# Reading a Nanobody Interface, One Edit at a Time

The surface covered here is a mixed one: greasy side chains and small, flat residues lie beside a few charged groups, spread over strands, loops and a helix near the end of the chain. It belongs to glycine cleavage system H protein 1 from Pseudomonas aeruginosa, a protein that carries a lipoyl group between the enzymes of glycine breakdown. The binder is a nanobody, a single antibody domain that reaches its target mostly through three loops, CDR1, CDR2 and CDR3.

Target sequence: MSKLRFTTDHEWLRQDDDGLLTVGITAYAQDALGDVVFVQLPELGEHAAGSEVAVLESVKAASNILMPLDGEVVAINDALPDAPELVNQDPLGEAWFFRFRPADAGAWEKLLDQAAYDRLLNANADA

Starting nanobody: EVQLVESGGGLVQAGGSLRLSCVASGISLSDDPMAWYRQPPGNERDWVATILGSITQYADSVKGRFTVSRDNAKNTLYLQMNSLEPEDTATYYCWDLQDDIWGQGTLVTVSS

In silico complex, binder last:
Amino acid sequence: MSKLRFTTDHEWLRQDDDGLLTVGITAYAQDALGDVVFVQLPELGEHAAGSEVAVLESVKAASNILMPLDGEVVAINDALPDAPELVNQDPLGEAWFFRFRPADAGAWEKLLDQAAYDRLLNANADA
Amino acid sequence: EVQLVESGGGLVQAGGSLRLSCVASGISLSDDPMAWYRQPPGNERDWVATILGSITQYADSVKGRFTVSRDNAKNTLYLQMNSLEPEDTATYYCWDLQDDIWGQGTLVTVSS
Repeated sequence: MSKLRFTTDHEWLRQDDDGLLTVGITAYAQDALGDVVFVQLPELGEHAAGSEVAVLESVKAASNILMPLDGEVVAINDALPDAPELVNQDPLGEAWFFRFRPADAGAWEKLLDQAAYDRLLNANADA
Repeated sequence: EVQLVESGGGLVQAGGSLRLSCVASGISLSDDPMAWYRQPPGNERDWVATILGSITQYADSVKGRFTVSRDNAKNTLYLQMNSLEPEDTATYYCWDLQDDIWGQGTLVTVSS
């Protein structure tokens, strides 16, 4: 079972076969957004880290999904635009957003592991 | 011995600028996820900025005025603070999220 890694922008990443990474948003992020009503997924191809590659809209707000690492988007979840509520129902499973090949395989190691992500959530909750 | 040491704090007039440094020893910062937090006198610690790889994020209260950057060759994280306001008065801390190491803090006082 592959472990998850995280960004500080509340994305999860899972390492798949052949060096691909699957991306979605965390349970914290979907809860903060509320009921998701619209999902726009990335174009296939190269994207730079930090570029806006997807859009989520909820009844409360709109949010952009940033490309977590430099890489090439090779697949998107075509089910999400037709069923955006999956983001709330199964954020870590069926509601994956896209898969990409990172330009630098070593970049995975610099993402937050679960313990570090939990520390980030806790540090912000104590405020 | 592993530690982070902040410096560059001090007393500054409103509208002024300061650059804070956070120097690591005993570890390499490399491209570790890092953050700046601050604790105003008598208040809770507040998030200021985060850097992960090339991606930076800022609290709304500092966006456009503060810039986080790093110099891996010097093993140093920076916080450039411009257009300082009295509300920015706080002890500023850097945090290596990956290794869970905090610095001891550097005090910034902004006078009106």

Numbering runs sequentially along each chain as shown. The structures are computed models, and whether an edit raises, lowers or preserves binding is likewise judged by computation, not measured.

In the starting model, CDR2 lies over the target's Thr7, Thr8, Asp9, Ala49, Gly50 and Pro68. CDR3 meets the target's Arg119, Leu120 and Ala123, with binder Trp95 at its center and binder Asp100 in a salt bridge with Arg119. CDR1 adds Asp31 beside the target's Lys110 and Pro33 against its Leu112. Each design below is compared with the reference, the best design so far, which at first is this starting nanobody.

## 1. Pro33 to Ala, Ile55 to Asn, Gln57 to Arg

In the reference, CDR1 Pro33 rests on the target's Leu112. In CDR2, Ile55 covers Ala49, Gly50 and Pro68, while Gln57 hydrogen-bonds to Thr8 and Asp9. With all three edits applied, contact with the target is predicted to weaken, and the reference stays.

Ala33 keeps its contact with Leu112, and Arg57 forms a salt bridge with the target's Asp9 but leaves Thr8. Asn55 only grazes the patch that Ile55 covered. A polar side chain probably suits that patch less well, though the edits came together and none can be blamed alone.

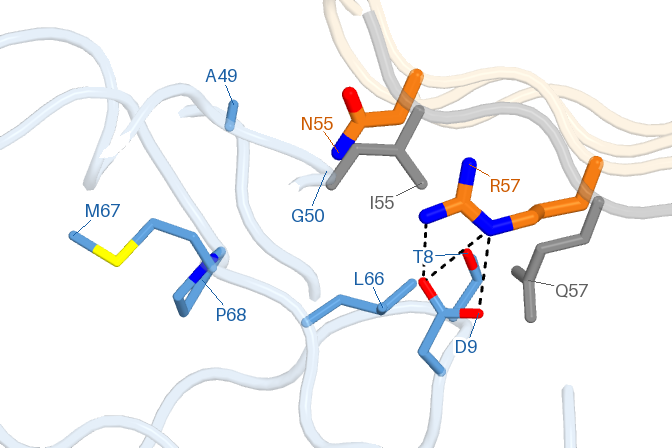
Binder edits Ile55 to Asn and Gln57 to Arg near target residues Thr8, Asp9, Ala49, Gly50 and Pro68, with the old side chains gray, the new ones orange and the target's blue. Dashes in these pictures mark polar contacts in a single prediction; the text counts only contacts that most of the models share.

## 2. Gln57 to Leu

This edit returns to CDR2 position 57, where the reference's Gln57 hydrogen-bonds to the target's Thr8 and Asp9. Predicted binding after Gln57 to Leu: improved, tentatively. This design becomes the reference.

Leu57 gives up both hydrogen bonds and instead lies against Thr8 and Asp9, while the binder's Thr50 gains a hydrogen bond to Thr8. A likely reason is that leucine, being nonpolar, costs less to bury than glutamine, which must shed water first.

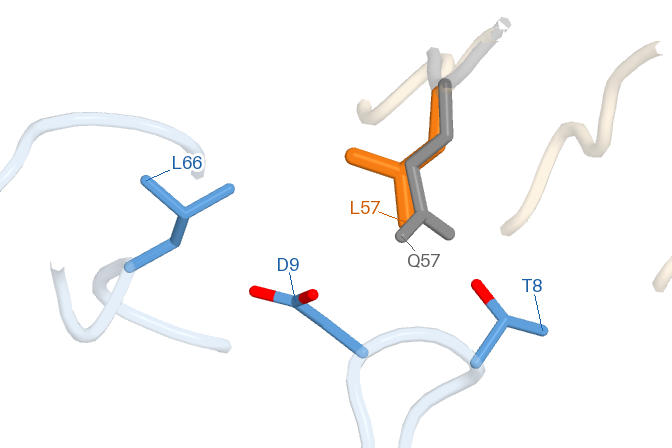
Binder edit Gln57 to Leu beside target residues Thr8, Asp9 and Leu66.

## 3. Leu52 to Phe, Ser54 to Gln, Asp100 to Glu

In the reference, CDR2 Leu52 packs against the target's Thr7 and Thr8, Ser54 grazes Ala49, and CDR3 Asp100 pairs with Arg119. The computed ranking places this triple edit far below the reference, which is kept.

The model now sets the nanobody down differently. Phe52 sits among the target's Phe6, Thr26, Ala27, Leu92 and Tyr117, Gln54 has no lasting contact, and Glu100 pairs with Arg14 while lying close to the like-charged Asp16. That repulsion may cost something, but with the whole pose changed, no single edit can be held responsible.

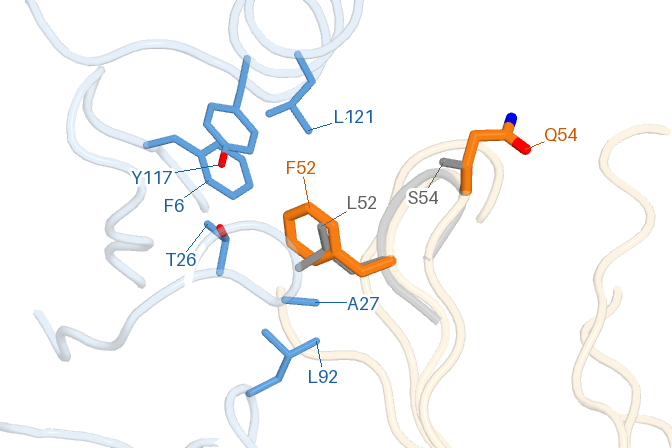
Binder edits Leu52 to Phe and Ser54 to Gln near target residues Phe6, Thr26, Ala27, Leu92, Tyr117 and Leu121, with the old binder laid onto the new pose.

## 4. Leu29 to Ile

Leu29 belongs to CDR1 but has no lasting contact with the target. Relative to the reference, Leu29 to Ile seems to leave predicted complex formation about as it was, and the reference is unchanged.

Ile29 makes no lasting contact either. The two side chains are equally greasy and equal in size, so a near-neutral result is unsurprising at a position away from the target.

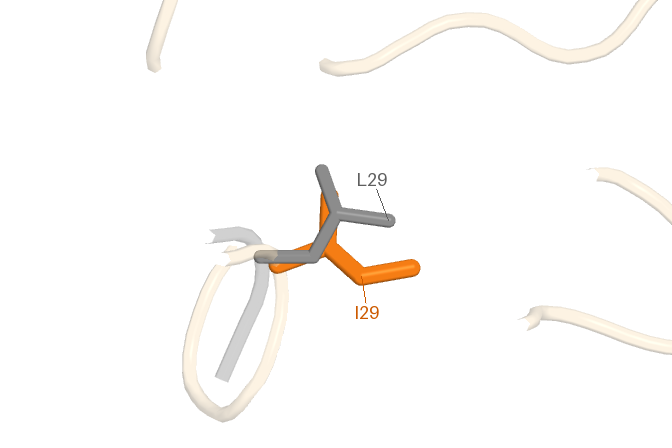
Binder edit Leu29 to Ile, with no target residue close enough to be drawn.

## 5. Thr50 to Glu, Ser54 to Gly, Ile55 to Leu

All three edits fall in CDR2. In the reference, Thr50 packs on the target's Thr8 and hydrogen-bonds to it, Ser54 grazes Ala49, and Ile55 covers Ala49, Gly50 and Pro68. When the three are applied together, contact with the target is expected to weaken greatly. The reference stays.

The modelling does not settle on a reliable placement for this design, so there are no new contacts to interpret. The result stands without a structural explanation, and the three edits cannot be separated.

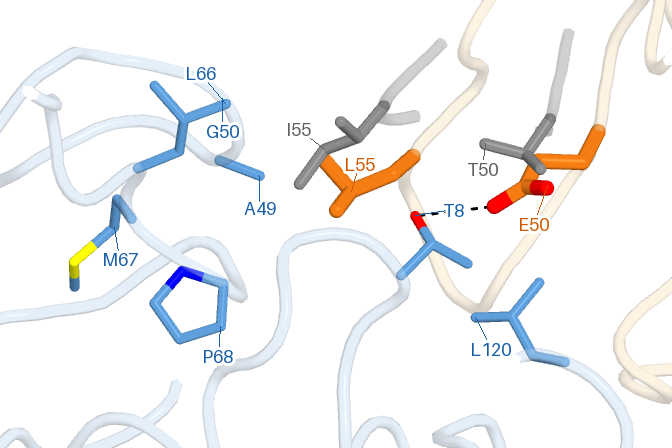
Binder edits Thr50 to Glu and Ile55 to Leu near target residues Thr8, Ala49, Gly50, Leu66, Met67, Pro68 and Leu120.

## 6. Asp31 to Asn

CDR1 Asp31 lies at the edge of the interface, where the reference shows it only lightly touching the target's Lys110. Predicted binding after Asp31 to Asn: much reduced. The reference is kept.

Again no trustworthy placement emerges, so the new contacts are unknown. Asparagine is nearly the same size as aspartate but has no charge, so the likely loss is the attraction between a negative side chain and the positive Lys110.

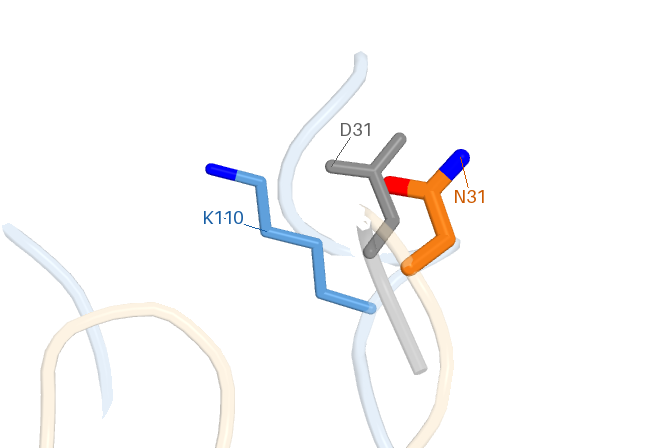
Binder edit Asp31 to Asn near target residue Lys110, with the variant laid onto the earlier design's pose.

## 7. Pro33 to Ala

This edit, part of the first design, now stands alone. In the reference, CDR1 Pro33 packs on the target's Leu112. The computed ranking places Pro33 to Ala about level with the reference, which does not change.

The smaller Ala33 touches Leu112 only lightly. Elsewhere, the side chain of the binder's Gln98 gains a hydrogen bond to the backbone of the target's Lys110, which may offset the lost packing.

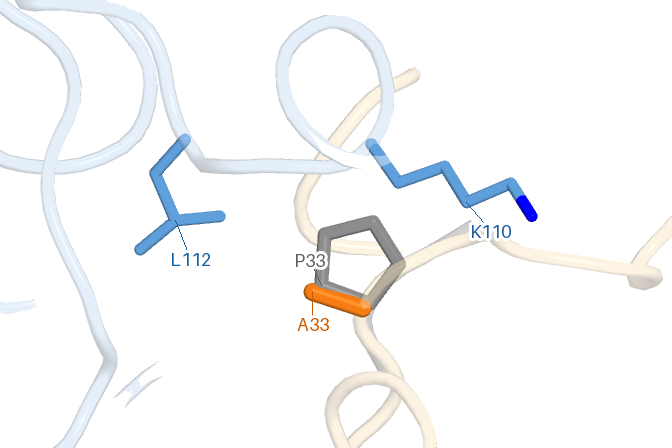
Binder edit Pro33 to Ala near target residues Lys110 and Leu112.

## 8. Leu29 to Ile, Thr50 to Pro, Leu97 to Ile

In the reference, Leu29 has no lasting contact, and Thr50 packs on and hydrogen-bonds to the target's Thr8. CDR3 Leu97 packs on Leu112 and Leu120, and its backbone hydrogen-bonds to Arg119. Relative to the reference, the three edits together seem to favor predicted complex formation, and this design becomes the reference.

Pro50 loses the hydrogen bond but still packs on Thr8. Ile97 shifts its packing to the target's Ala116 and keeps the backbone bond to Arg119. Since Leu29 to Ile was about neutral alone, the gain more likely comes from position 50, position 97 or both; proline's rigidity may help, but nothing here separates the two.

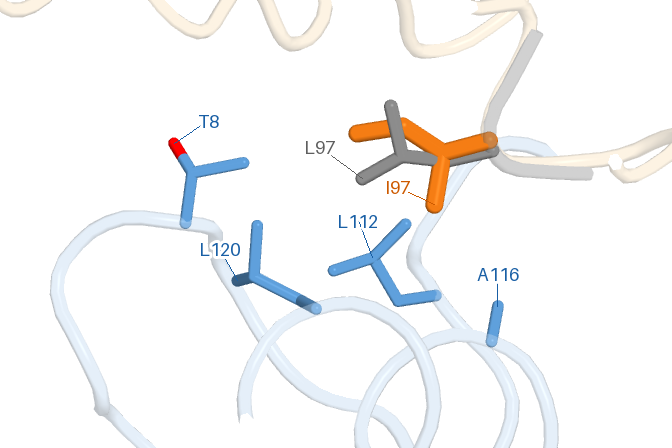
Binder edit Leu97 to Ile near target residues Thr8, Leu112, Ala116 and Leu120.

## 9. Ile55 to Val

CDR2 Ile55 covers the target's Ala49, Gly50 and Pro68. When Ile55 to Val is applied, contact with the target should persist nearly unchanged, by prediction. The reference stays.

Val55 keeps Ala49 and Gly50 but no longer reaches Pro68. It is slightly smaller yet still nonpolar, which probably explains why so little changes.

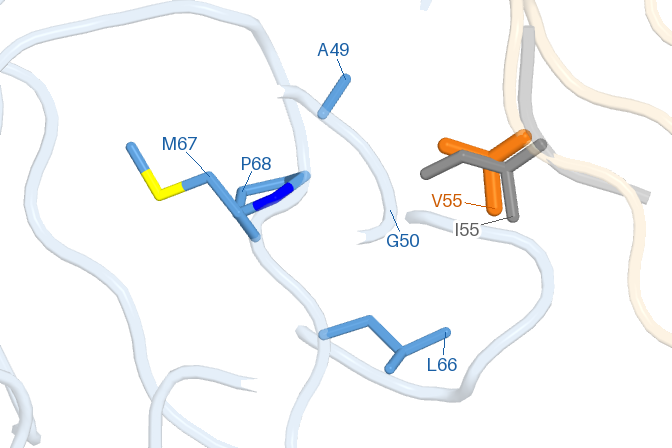
Binder edit Ile55 to Val near target residues Ala49, Gly50, Leu66, Met67 and Pro68.

## 10. Leu52 to Phe

Now alone, this edit replaces CDR2 Leu52, which in the reference packs on the target's Thr7 and Leu111. Predicted binding after Leu52 to Phe: much reduced. The reference is kept.

On paper the contacts grow. Phe52 touches Thr7, Thr8, Leu69 and Leu111, the backbone of binder Ser30 and the side chain of binder Gln98 gain hydrogen bonds to Lys110 and to the backbone of Leu111, and binder Asp32 forms a salt bridge with Lys110. However, the binder's Leu57 loses Thr8, perhaps because the bulkier ring crowds it out.

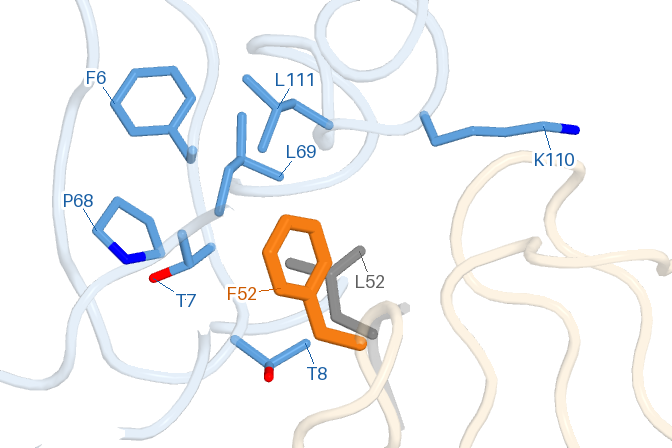
Binder edit Leu52 to Phe near target residues Phe6, Thr7, Thr8, Pro68, Leu69, Lys110 and Leu111.

## 11. Leu57 to Phe

CDR2 Leu57 packs on the target's Thr8 and Asp9. The computed ranking places Leu57 to Phe far below the reference, which remains in place.

Phe57 keeps both contacts and adds the target's Leu66, so the contacts do not explain the drop. The ring may simply be too large for the space leucine fills.

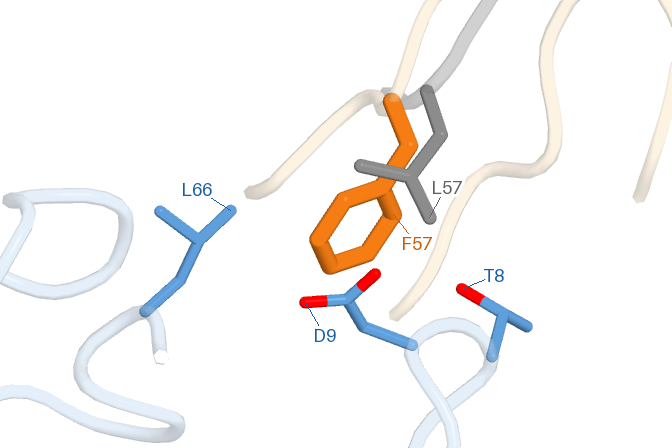
Binder edit Leu57 to Phe near target residues Thr8, Asp9 and Leu66.

## 12. Asp100 to Tyr

CDR3 Asp100 packs against the target's Arg119. Relative to the reference, Asp100 to Tyr seems to strongly disfavor predicted complex formation, and the reference stays.

No dependable placement is found, so Tyr100 has no contacts to report. Tyrosine lacks the negative charge that aspartate offers to the positive Arg119, which is the likeliest cause.

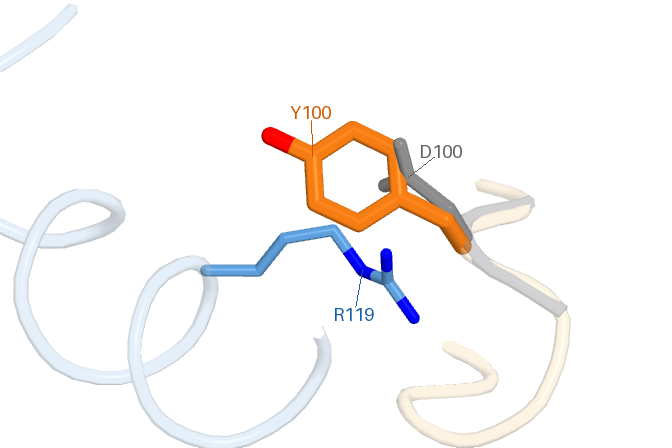
Binder edit Asp100 to Tyr near target residue Arg119, with the variant laid onto the earlier design's pose.

## 13. Gly53 to Leu

CDR2 Gly53 has no side chain beyond a hydrogen and no lasting contact with the target. When Gly53 to Leu is applied, contact with the target is predicted to strengthen. This design becomes the reference.

Leu53 now packs on the target's Lys110. Although lysine ends in a charge, most of its side chain is a carbon chain, and a greasy leucine can plausibly cover that part.

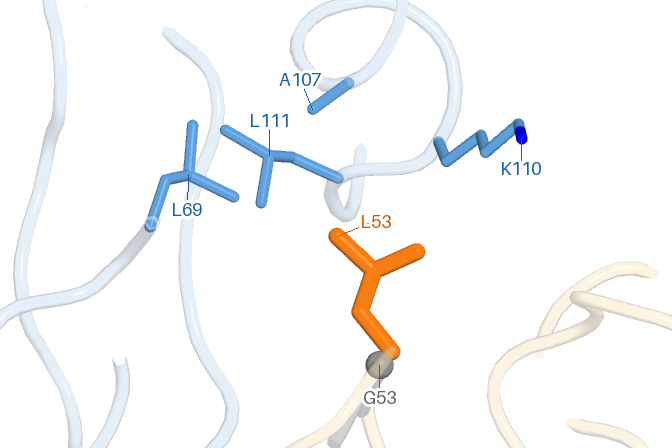
Binder edit Gly53 to Leu near target residues Leu69, Ala107, Lys110 and Leu111.

## 14. Asp100 to Tyr

The same edit is now made in the new reference, where Asp100 again packs on the target's Arg119. Predicted binding after Asp100 to Tyr: much reduced. The reference is kept.

This time the model does place the side chain. Tyr100 still packs on Arg119, and the binder's Leu52 gains contact with Leu112. With packing preserved, the missing negative charge remains the likeliest reason.

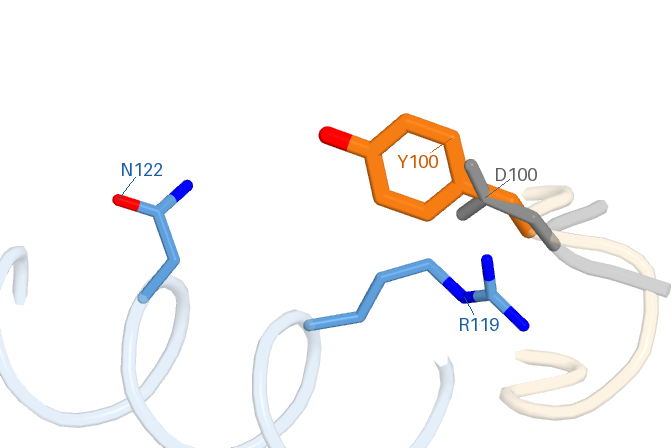
Binder edit Asp100 to Tyr near target residues Arg119 and Asn122.

## 15. Leu57 to Gln, Trp95 to Asp, Asp100 to Tyr

In the reference, CDR2 Leu57 packs on the target's Thr8 and Asp9. In CDR3, Trp95 covers Arg119, Leu120 and Ala123, and Asp100 packs on Arg119. The computed ranking places this combination far below the reference, which stays.

No reliable placement is found, so the new contacts cannot be read. Asp100 to Tyr is already predicted to be very costly alone, so this design does not show how much the other two edits add.

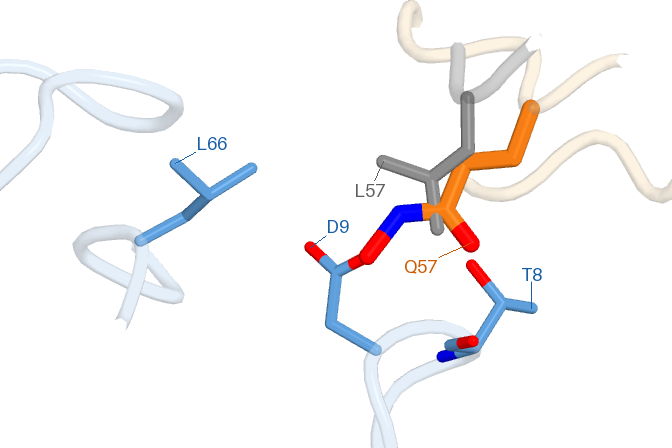
Binder edit Leu57 to Gln near target residues Thr8, Asp9 and Leu66.

## 16. Leu52 to Phe

This edit also meets the new reference, where CDR2 Leu52 packs on the target's Thr7 and Leu111. Relative to the reference, Leu52 to Phe seems to strongly disfavor predicted complex formation, and the reference is unchanged.

Phe52 touches Thr7, Thr8 and Leu111, binder Ile97 gains Leu112, and binder Asp100 gains a salt bridge with Arg119. Against that, binder Asp31 loses its salt bridge with Lys110, and Leu57 again loses Thr8. As before, the larger ring may disturb its neighbors.

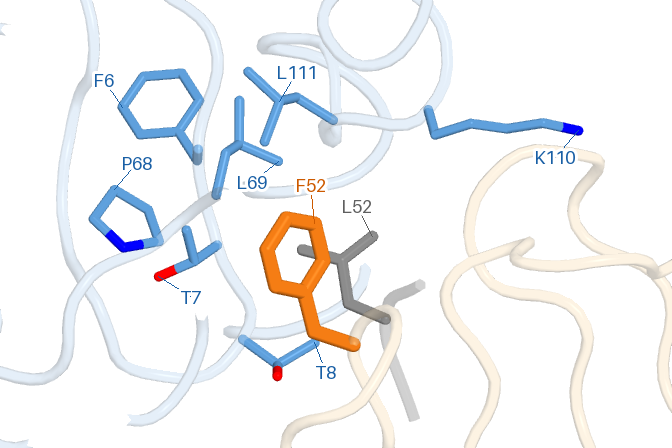
Binder edit Leu52 to Phe near target residues Phe6, Thr7, Thr8, Pro68, Leu69, Lys110 and Leu111.

## The best design

The best design overall is the one that introduced Gly53 to Leu. It differs from the start by Leu29 to Ile, Thr50 to Pro, Gly53 to Leu, Gln57 to Leu and Leu97 to Ile, and it is predicted to bind far better than the start.

Best nanobody: EVQLVESGGGLVQAGGSLRLSCVASGISISDDPMAWYRQPPGNERDWVAPILLSITLYADSVKGRFTVSRDNAKNTLYLQMNSLEPEDTATYYCWDIQDDIWGQGTLVTVSS

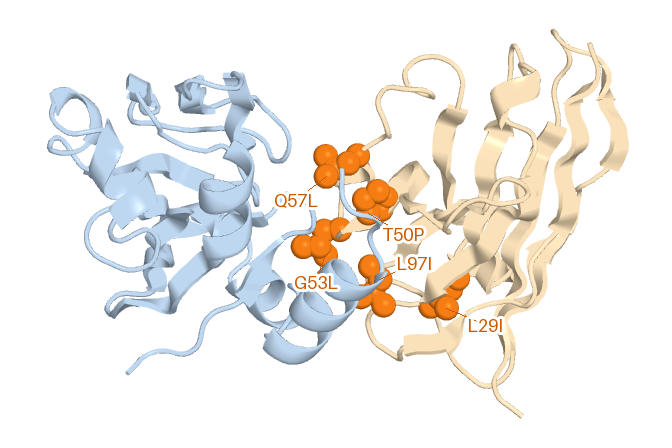
The whole final complex, with the target pale blue, the binder pale orange and the side chains that differ from the start shown as orange spheres.

## What this target wants from a binder

The predictions favor a CDR2 that is greasy but not bulky. Leucine suits position 52, near the target's Thr7 and Leu111, and position 57, over Thr8 and Asp9; phenylalanine is predicted to be very costly at either. Position 53 benefits from leucine against Lys110. Position 55 accepts isoleucine or valine beside Ala49 and Gly50, while asparagine and leucine there appeared only in losing combinations, so their own effects remain open.

The predictions also favor keeping negative charge opposite the target's two basic residues: Asp31 facing Lys110, and Asp100 facing Arg119. Removing either charge is predicted to cost a great deal, even when packing survives.

Other positions carry less certain lessons. Proline at 50 and isoleucine at 97 arrived together, so their shares of the gain are unknown. Position 33 tolerates alanine, and position 29, away from the target, tolerates isoleucine. Trp95 makes broad contact with Arg119, Leu120 and Ala123 and looks worth keeping, but it was replaced only alongside other edits. Above all, added contacts are a poor guide by themselves: both phenylalanine edits in CDR2 touch more of the target, yet are predicted to bind much worse.